# An antibody Fv against a PTS sugar transporter subunit IIA

The binder covered a largely helical surface on PTS sugar transporter subunit IIA from *Lactobacillus helsingborgensis*, where nonpolar and aromatic side chains lay among lysines and neighbouring loops. Nothing here was measured: both the structures and the binding outcomes were predictions.

Target: MLNRQIPLLHLDPDVYPQQLGLTLLVSANPVKYESAQVNVVALLTTPNKTDHLPLLYQVKNMAKDTTFIHTLSQSANTKEAEKLVQKFLTA

Starting design: VH: QVQLQQSGPGLVKPSQTLSLTCGISGDSVSTNYLLWNWLRQSPSRGLEWLGRTYFLNRWYNDYAVSMKSRITINPDTSRNQFSLQLNSVTPEDTAVYYCARNALIPTEDTVPGFDVWGRGTLVTVSS VL: QSVLTQPPSASGTPGQRVTISCSGSSSNIGALYANWYQQVPGKPPKLLIYYNDQRPSGVSDRFSGSKSGTSASLAISGLQSEDEADYYCEALELSDLDDVFGGGTKLTVL

The two are predicted to dock like this:
């Protein structure tokens, strides 16, 4: 789990090869994942185990930003959440 | 050719702050996808990663869990360098300290992993 | 206390093939990859293998790497006296992307 605030689920590309993609599950109320209470869970898909390092770093950086995580968890819909993530990645 | 040049004192007293600087030539500290790291090596602990600073559209830092309470790494874009400050040192912080570049993706000029290292600075913590 | 476990020493005679193991976990090598470094005494480490099995330009093809499950292996073929050095594996811990190293393996060429 990256920084305990965004659990990262990485589908093994040796079994489930996919295009590079990041999917976020966002909940206004914390849910339990392992030993942590979290508002966001990330699912990462990759074509291989090595092409995704810049994206992994940015997921970790989002996870460490508690203001961003709080704002993201309060999104009204998927489109607002996507805009927040895009702004984070390009700012 | 990218080169890293370390400077800083080799003797520090217990409870003081260890301060080191790594100058960069042939590259920029703010180059996207490059990570600027501090590591150390001692006979008892081997090779340890301490932390990094890097620019991915803004500045970020990562610090080893064991070091987070005592460590600061800062870039200095005007001097094209980055620094290490380690507070409250003890004799167990005695080590050779290295700065090193890591690249997130391969390019013509970079290879992923710690591909460029400084020469190392022996820092002794002793009263 | 290294997160990655390496044998403390290895040896071989000139011309032999030697392997050095690096045991990690599902949260580091298993999830991502391992890199390898050679360190000659008095010098900084030198990147030897990245992404499990890739060689940087200028590294002899006598060096090869591999990964199986949660472990990595470095192989040195056609062993030469200048291969006598310390060898370290390195990986990223998936949870924080902290770097972790093996304890190192001292290779002696007999």
């Amino acid at each position: 789990m990256l920084n305990r605030q965004i659990p990262l689920l990485h589908l093994d590309p040796d079994v489930y090869p996919q295009q590079l993609g990041l999917t976020l599950l966002v909940s206004a109320n914390p849910v339990k994942y392992e030993s942590a209470q979290v508002n966001v869970v990330a699912l990462l898909t990759t074509p291989n185990k090595t092409d995704h390092l810049p994206l992994l770093y940015q997921v970790k950086n989002m996870a460490k930003d508690t203001t961003f995580i709080h704002t993201l968890s309060q999104s009204a819909n998927t489109k607002e959440a996507e805009k927040l993530v895009q702004k984070f990645l390009t700012a | 050719q990218v080169q890293l040049q370390q400077s800083g004192p080799g003797l520090v007293k217990p409870s003081q702050t260890l301060s080191l600087t790594c100058g960069i030539s042939g590259d920029s500290v703010s180059t996207n996808y490059l990570l600027w790291n501090w590591l150390r090596q001692s006979p008892s602990r081997g090779l340890e990663w301490l932390g990094r600073t890097y620019f991915l559209n803004r500045w970020y830092n990562d610090y080893a869990v064991s070091m987070k309470s005592r460590i600061t790494i800062n870039p200095d874009t005007s001097r094209n360098q980055f620094s290490l400050q380690l507070n409250s040192v003890t004799p167990e912080d005695t080590a050779v300290y290295y700065c090193a570049r890591n690249a997130l993706i391969p390019t013509e000029d970079t290879v992923p992993g710690f591909d460029v290292w400084g020469r190392g600075t022996l820092v002794t913590v002793s009263s | 206390q290294s997160v990655l476990t390496q044998p403390p020493s290895a040896s071989g005679t000139p011309g032999q093939r030697v392997t050095i193991s690096c045991s990690g976990s599902s949260s580091n090598i298993g999830a991502l990859y391992a890199n390898w470094y050679q360190q000659v005494p008095g010098k900084p480490p030198k990147l030897l293998i990245y992404y499990n099995d890739q060689r940087p330009s200028g590294v002899s093809d006598r060096f090869s790497g591999s990964k199986s499950g949660t472990s990595a292996s470095l192989a040195i073929s056609g062993l030469q006296s200048e291969d006598e050095a310390d060898y370290y594996c390195e990986a990223l811990e998936l949870s924080d992307l902290d770097d972790v190293f093996g304890g190192g393996t001292k290779l002696t060429v007999l």

Numbering is sequential along each chain. Binder residues carry a heavy-chain or light-chain label, and the others belong to the target. Each variant was compared with its parent, the best design up to that point.

## Heavy-chain tyrosine 54 to isoleucine and leucine 104 to tryptophan; light-chain alanine 31 to valine and leucine 92 to valine

Heavy-chain Tyr54 packed against Tyr57 and hydrogen-bonded to Lys60 and Asn61, while heavy-chain Leu104 covered Pro54 and Tyr57. Both light-chain residues only grazed the target. Predicted affinity turned out lower, and the parent stayed. Tryptophan reached Leu53, but isoleucine forfeited both hydrogen bonds, a plausible cost.

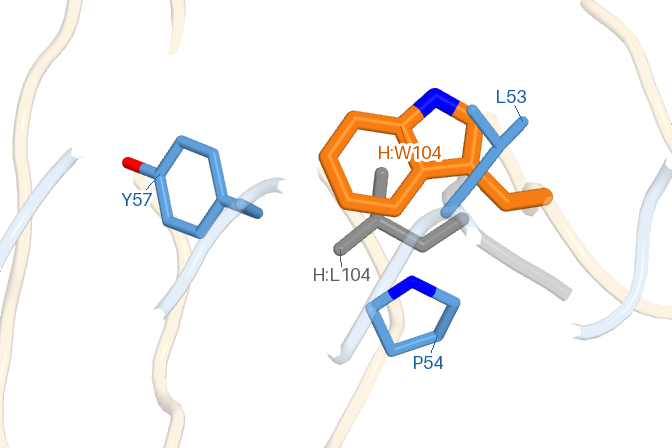
Heavy-chain leucine 104 to tryptophan beside Leu53, Pro54 and Tyr57, with the old side chain gray, the new orange and the target blue. In every panel, a dashed line is a polar contact in that particular model; the discussion ignores those that don't recur across predictions.

## Light-chain alanine 34 to valine and serine 95 to glutamate

The alanine made no lasting contact, and the serine brushed Met1. This form was predicted to grip about as tightly and was not adopted. Glutamate formed a salt bridge with Arg4, perhaps too exposed to water to matter.

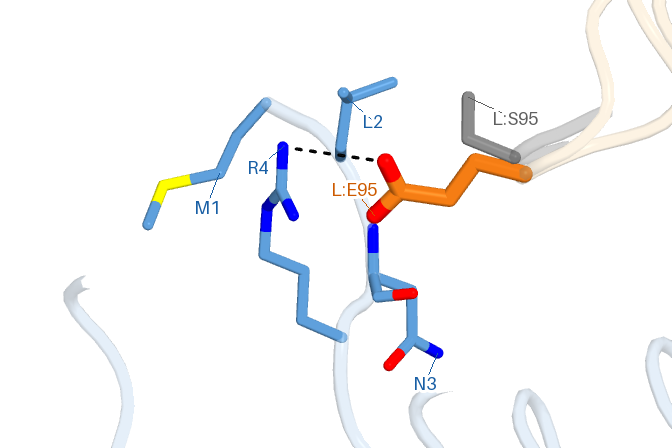
Light-chain serine 95 to glutamate, with Met1, Leu2, Asn3 and Arg4.

## Heavy-chain tyrosine 60 to phenylalanine; light-chain tyrosine 51 to leucine

The heavy-chain tyrosine rested on Asn61, the light-chain one on Thr50 and Leu53. The modelled result was improved binding, and this variant became the parent. Phenylalanine added Gln58, leucine exchanged Leu53 for Lys49, and the light-chain Ala31 backbone hydrogen-bonded to His10. The two smaller side chains may have let the binder settle closer.

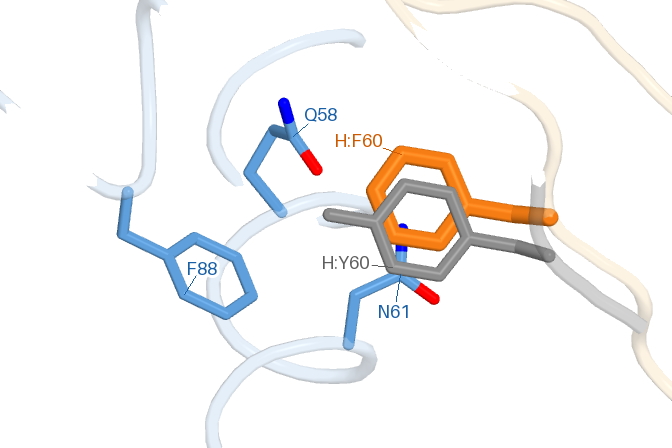
Heavy-chain tyrosine 60 to phenylalanine, with Gln58, Asn61 and Phe88.

## Heavy-chain leucine 35 to phenylalanine; light-chain leucine 51 to serine

The heavy-chain leucine, in CDR-H1, touched Tyr57, and the light-chain leucine lay against Lys49 and Thr50. Computed affinity was lower than the parent's. Serine scarcely reached Thr50. Phenylalanine met Tyr57 but may have crowded heavy-chain Arg52 and Tyr54, which both lost their packing there.

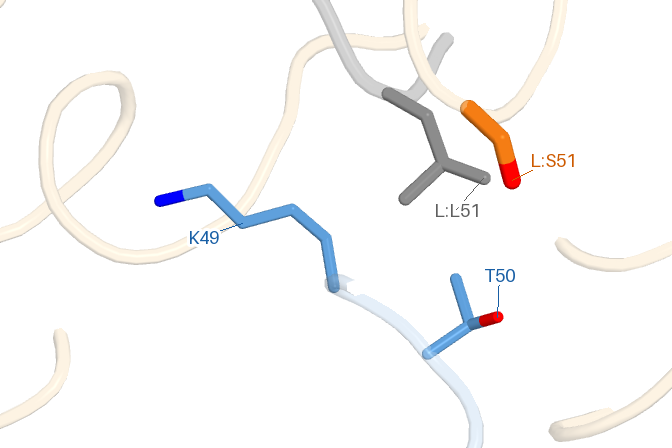
Light-chain leucine 51 to serine, with Lys49 and Thr50.

## Heavy-chain tyrosine 54 to methionine; light-chain leucine 32 to isoleucine

The tyrosine packed against Tyr57 and hydrogen-bonded to Asn61, while the leucine met Leu56. Predicted binding was far lower. Methionine kept the packing without the hydrogen bond, and isoleucine only skimmed Leu56. Either loss could have contributed.

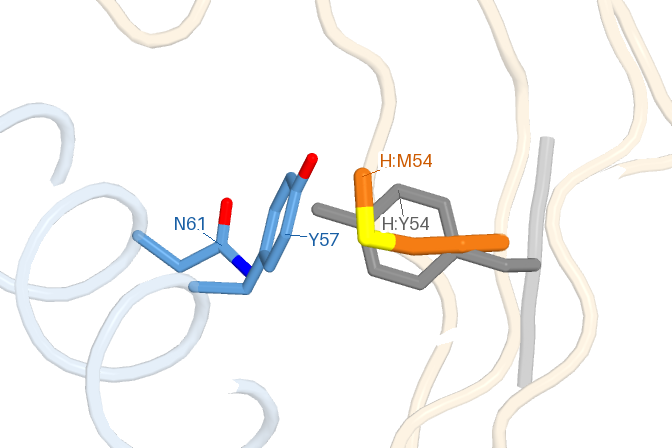
Heavy-chain tyrosine 54 to methionine, with Tyr57 and Asn61.

## Heavy-chain isoleucine 105 to leucine; light-chain leucine 51 to serine

The isoleucine, in CDR-H3, sat on Pro54, and the light-chain leucine on Lys49 and Thr50. Binding appeared diminished in the model. The new leucine added Asp51, but serine again gave up its packing, suggesting that light-chain position 51 needed more bulk.

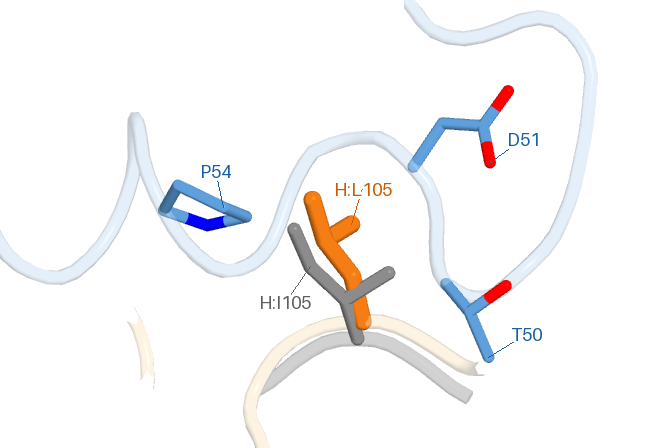
Heavy-chain isoleucine 105 to leucine, with Thr50, Asp51 and Pro54.

## Heavy-chain leucine 56 to isoleucine, phenylalanine 60 to serine and leucine 104 to histidine; light-chain leucine 97 to isoleucine

In order, these residues touched Gln58; Gln58 and Asn61; Pro54 and Tyr57; and Leu56, Tyr57 and Lys60. Predicted affinity fell. Both isoleucines kept the old contacts, serine traded packing for hydrogen bonds to Asn61 and Lys64, and histidine lost Pro54. Thinner nonpolar coverage was a possible cause.

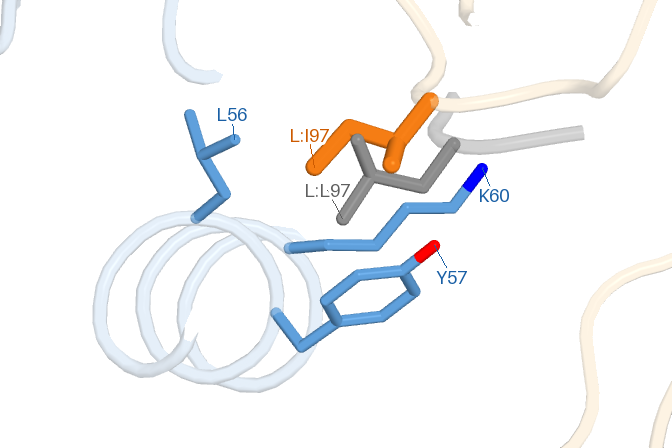
Light-chain leucine 97 to isoleucine, with Leu56, Tyr57 and Lys60.

## Heavy-chain tyrosine 33 to phenylalanine; light-chain aspartate 96 to leucine

The tyrosine lay on Pro54, and the aspartate grazed Lys60. The modelled grip was about as tight, and the parent stayed. Both contacts persisted, so the hydroxyl and the charge seemed dispensable.

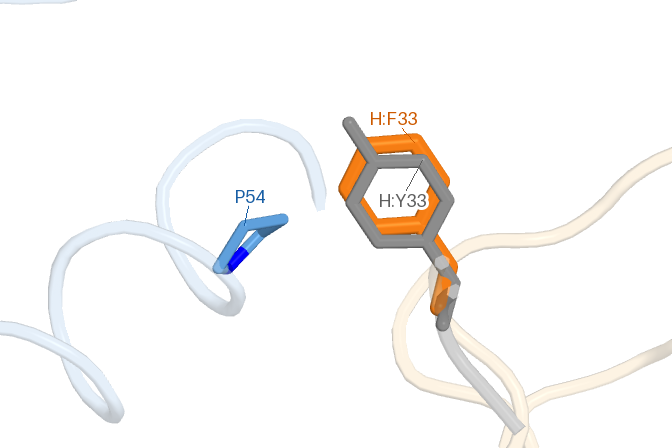
Heavy-chain tyrosine 33 to phenylalanine, with Pro54.

## Heavy-chain arginine 52 to tyrosine; light-chain leucine 92 to proline

The arginine packed against Tyr57, which the leucine only brushed. A loss of binding was predicted. Tyrosine gained a hydrogen bond to Lys60, and proline made no lasting contact. Heavy-chain Tyr54 lost its packing on Tyr57, and hydrogen bonds to the Phe88 and Leu89 backbone disappeared, suggesting a disturbed CDR-H2.

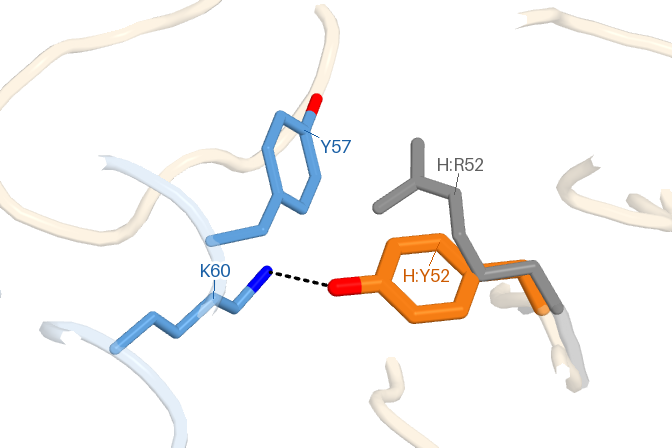
Heavy-chain arginine 52 to tyrosine, with Tyr57 and Lys60.

## Heavy-chain asparagine 57 to serine and isoleucine 105 to lysine; light-chain asparagine 52 to aspartate and leucine 94 to glutamate

The heavy-chain asparagine hydrogen-bonded to the Leu89 backbone, and the isoleucine touched Pro54. The light-chain asparagine grazed Asp14 and Lys49, while the leucine met Leu8 and Leu56. Computed affinity was higher, making this the new parent.

Serine kept the hydrogen bond and added Thr90, and lysine still packed on Pro54. Aspartate formed a salt bridge with Lys49 despite the like charge of nearby Asp14, while glutamate hydrogen-bonded to His10 and retained Leu56. Adding polar partners while keeping most packing probably helped, though no single change could be credited.

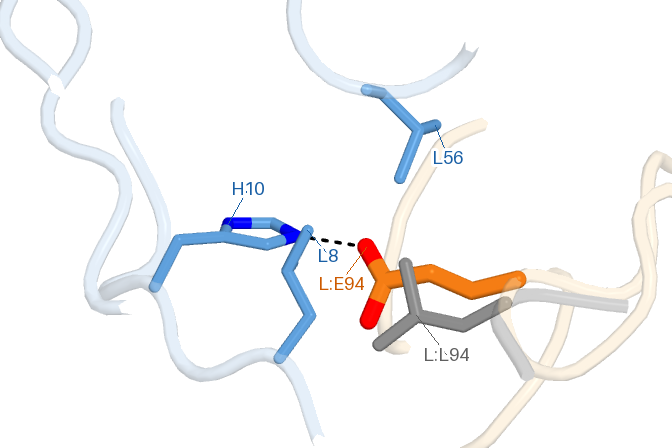
Light-chain leucine 94 to glutamate, with Leu8, His10 and Leu56.

## Heavy-chain arginine 58 to isoleucine and leucine 104 to asparagine

The arginine lay against Phe88, the leucine against Pro54 and Tyr57. Predicted binding was lower. Isoleucine, apparently too short for Phe88, only brushed Ala91. Asparagine kept both contacts but placed a polar amide on a largely nonpolar patch.

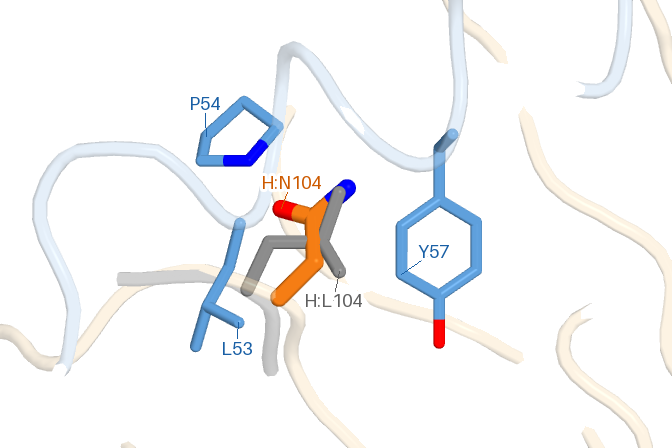
Heavy-chain leucine 104 to asparagine, with Leu53, Pro54 and Tyr57.

## Heavy-chain leucine 104 to tryptophan and proline 106 to tyrosine

The leucine covered Pro54 and Tyr57, and the proline touched Thr50. Modelled binding appeared essentially unaffected, so the parent stayed. Tryptophan added Leu53, perhaps offsetting the loss of Thr50 and of contacts elsewhere, including that between heavy-chain Arg58 and Phe88.

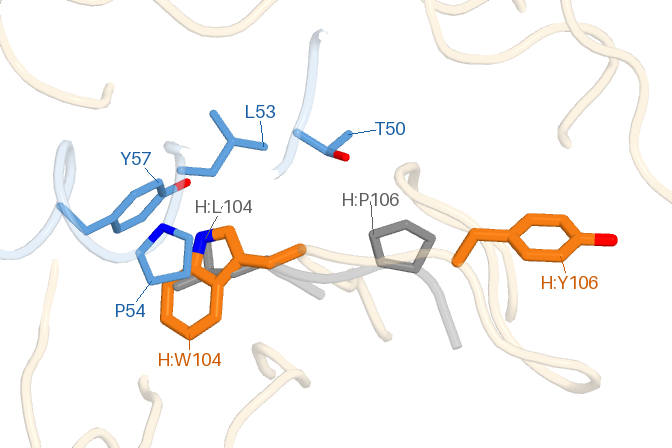
Heavy-chain leucine 104 to tryptophan and proline 106 to tyrosine, with Thr50, Leu53, Pro54 and Tyr57.

## Light-chain leucine 51 to tryptophan and leucine 97 to aspartate

The first leucine packed on Thr50, its backbone hydrogen-bonded to Lys49. The second spanned Leu56, Tyr57 and Lys60. Predicted affinity turned out far lower. Tryptophan broadened its contacts, and aspartate formed salt bridges with Lys60 and Lys64 but abandoned Leu56 and Tyr57. The charge pairs seemingly could not replace that packing.

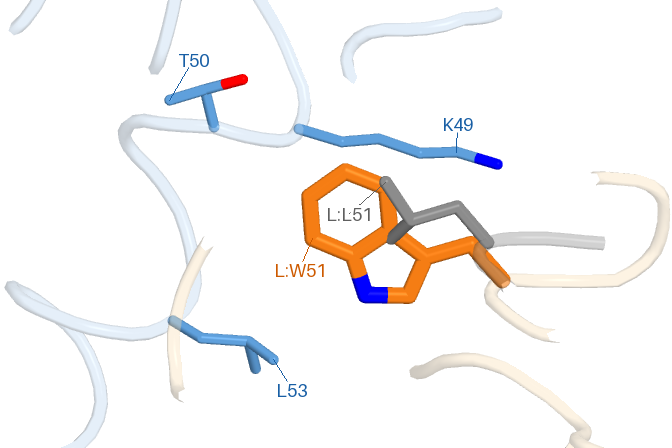
Light-chain leucine 51 to tryptophan, with Lys49, Thr50 and Leu53.

## Heavy-chain phenylalanine 60 to asparagine and aspartate 109 to threonine

The phenylalanine touched Gln58, Asn61 and Phe88, whereas the aspartate had no lasting partner. This form was expected to grip about as tightly and was not kept. Asparagine hydrogen-bonded to Asn61, and heavy-chain Ser57 and Arg58 to Gln58, possibly compensating for the lost ring.

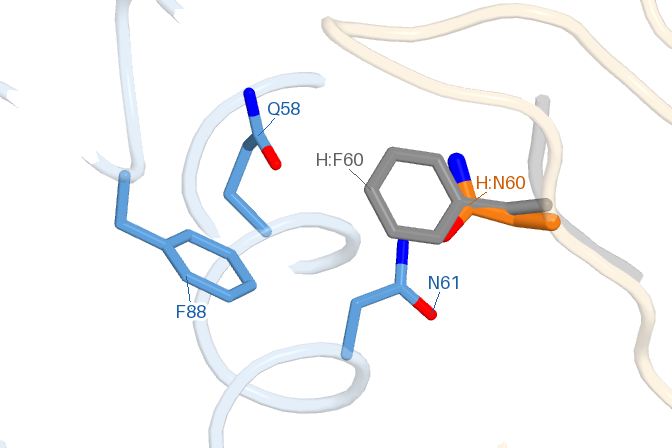
Heavy-chain phenylalanine 60 to asparagine, with Gln58, Asn61 and Phe88.

## Heavy-chain leucine 104 to tyrosine; light-chain leucine 32 to glutamate

The heavy-chain leucine sat on Pro54 and Tyr57, the light-chain one on Leu56. The computed result was a loss of binding. Tyrosine added Leu53, much as tryptophan had. Glutamate hydrogen-bonded to His10 and His52 but left Leu56, perhaps a poor exchange.

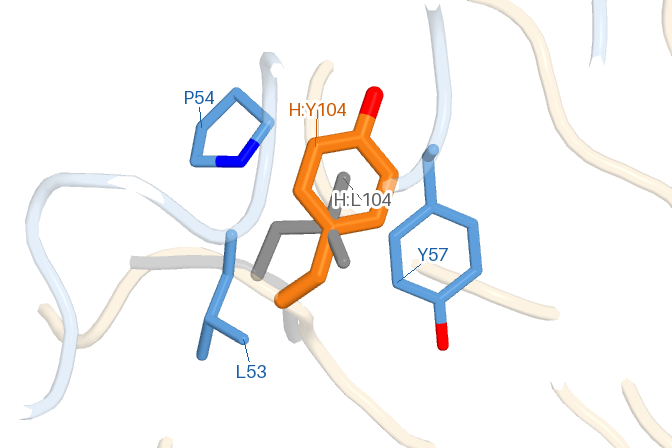
Heavy-chain leucine 104 to tyrosine, with Leu53, Pro54 and Tyr57.

## Heavy-chain leucine 35 to tyrosine and arginine 58 to valine

The leucine touched Tyr57, and the arginine Phe88. Predicted affinity was far below the parent's. Valine, like isoleucine, missed Phe88. Tyrosine met Tyr57, but heavy-chain Arg52 lost its packing there, again suggesting crowding by a ring at heavy-chain position 35.

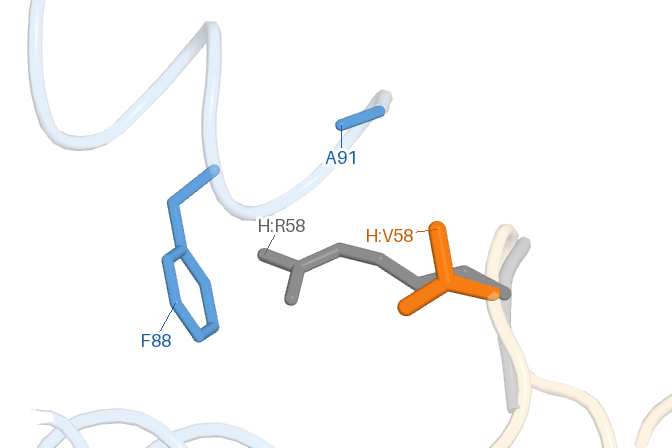
Heavy-chain arginine 58 to valine, with Phe88 and Ala91.

## The final design

The best design carried heavy-chain Ser57, Phe60 and Lys105 with light-chain Leu51, Asp52 and Glu94. It was predicted to bind far better than the start, through a confidently modelled interface.

Final design: VH: QVQLQQSGPGLVKPSQTLSLTCGISGDSVSTNYLLWNWLRQSPSRGLEWLGRTYFLSRWFNDYAVSMKSRITINPDTSRNQFSLQLNSVTPEDTAVYYCARNALKPTEDTVPGFDVWGRGTLVTVSS VL: QSVLTQPPSASGTPGQRVTISCSGSSSNIGALYANWYQQVPGKPPKLLIYLDDQRPSGVSDRFSGSKSGTSASLAISGLQSEDEADYYCEALEESDLDDVFGGGTKLTVL

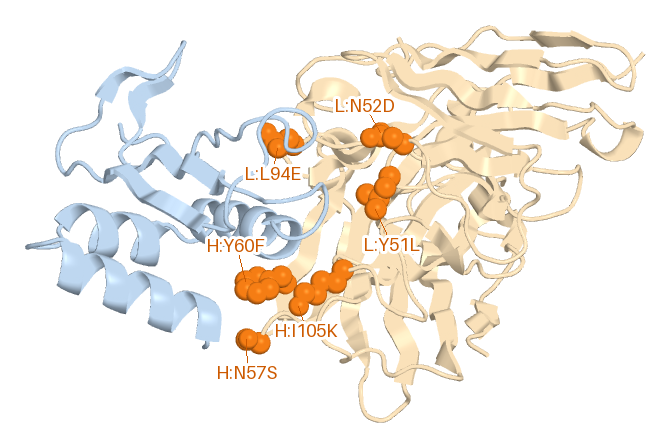
The final complex, with the target pale blue, the binder pale orange and the changed side chains as orange spheres.

## What the target wanted

Because changes always came in groups, preferences at single positions remained inferences. The predictions favored close packing over Pro54, Leu56 and Tyr57, supplied by leucines at heavy-chain 35 and 104 and light-chain 32 and 97, together with heavy-chain Arg52. Heavy-chain Tyr54 offered both a ring for Tyr57 and a hydrogen bond to Asn61. Heavy-chain position 58 seemed to need a long side chain, and light-chain 51 a medium nonpolar one. Heavy-chain 60 accepted phenylalanine or asparagine.

At the edges, the favored design placed acidic groups by Lys49 and His10 and kept a hydrogen bond to the Leu89 backbone. The predictions argued against rings at heavy-chain 35, aliphatic replacements at heavy-chain 54, small polar residues at heavy-chain 104, and charges introduced at the expense of packing on Leu56 and Tyr57.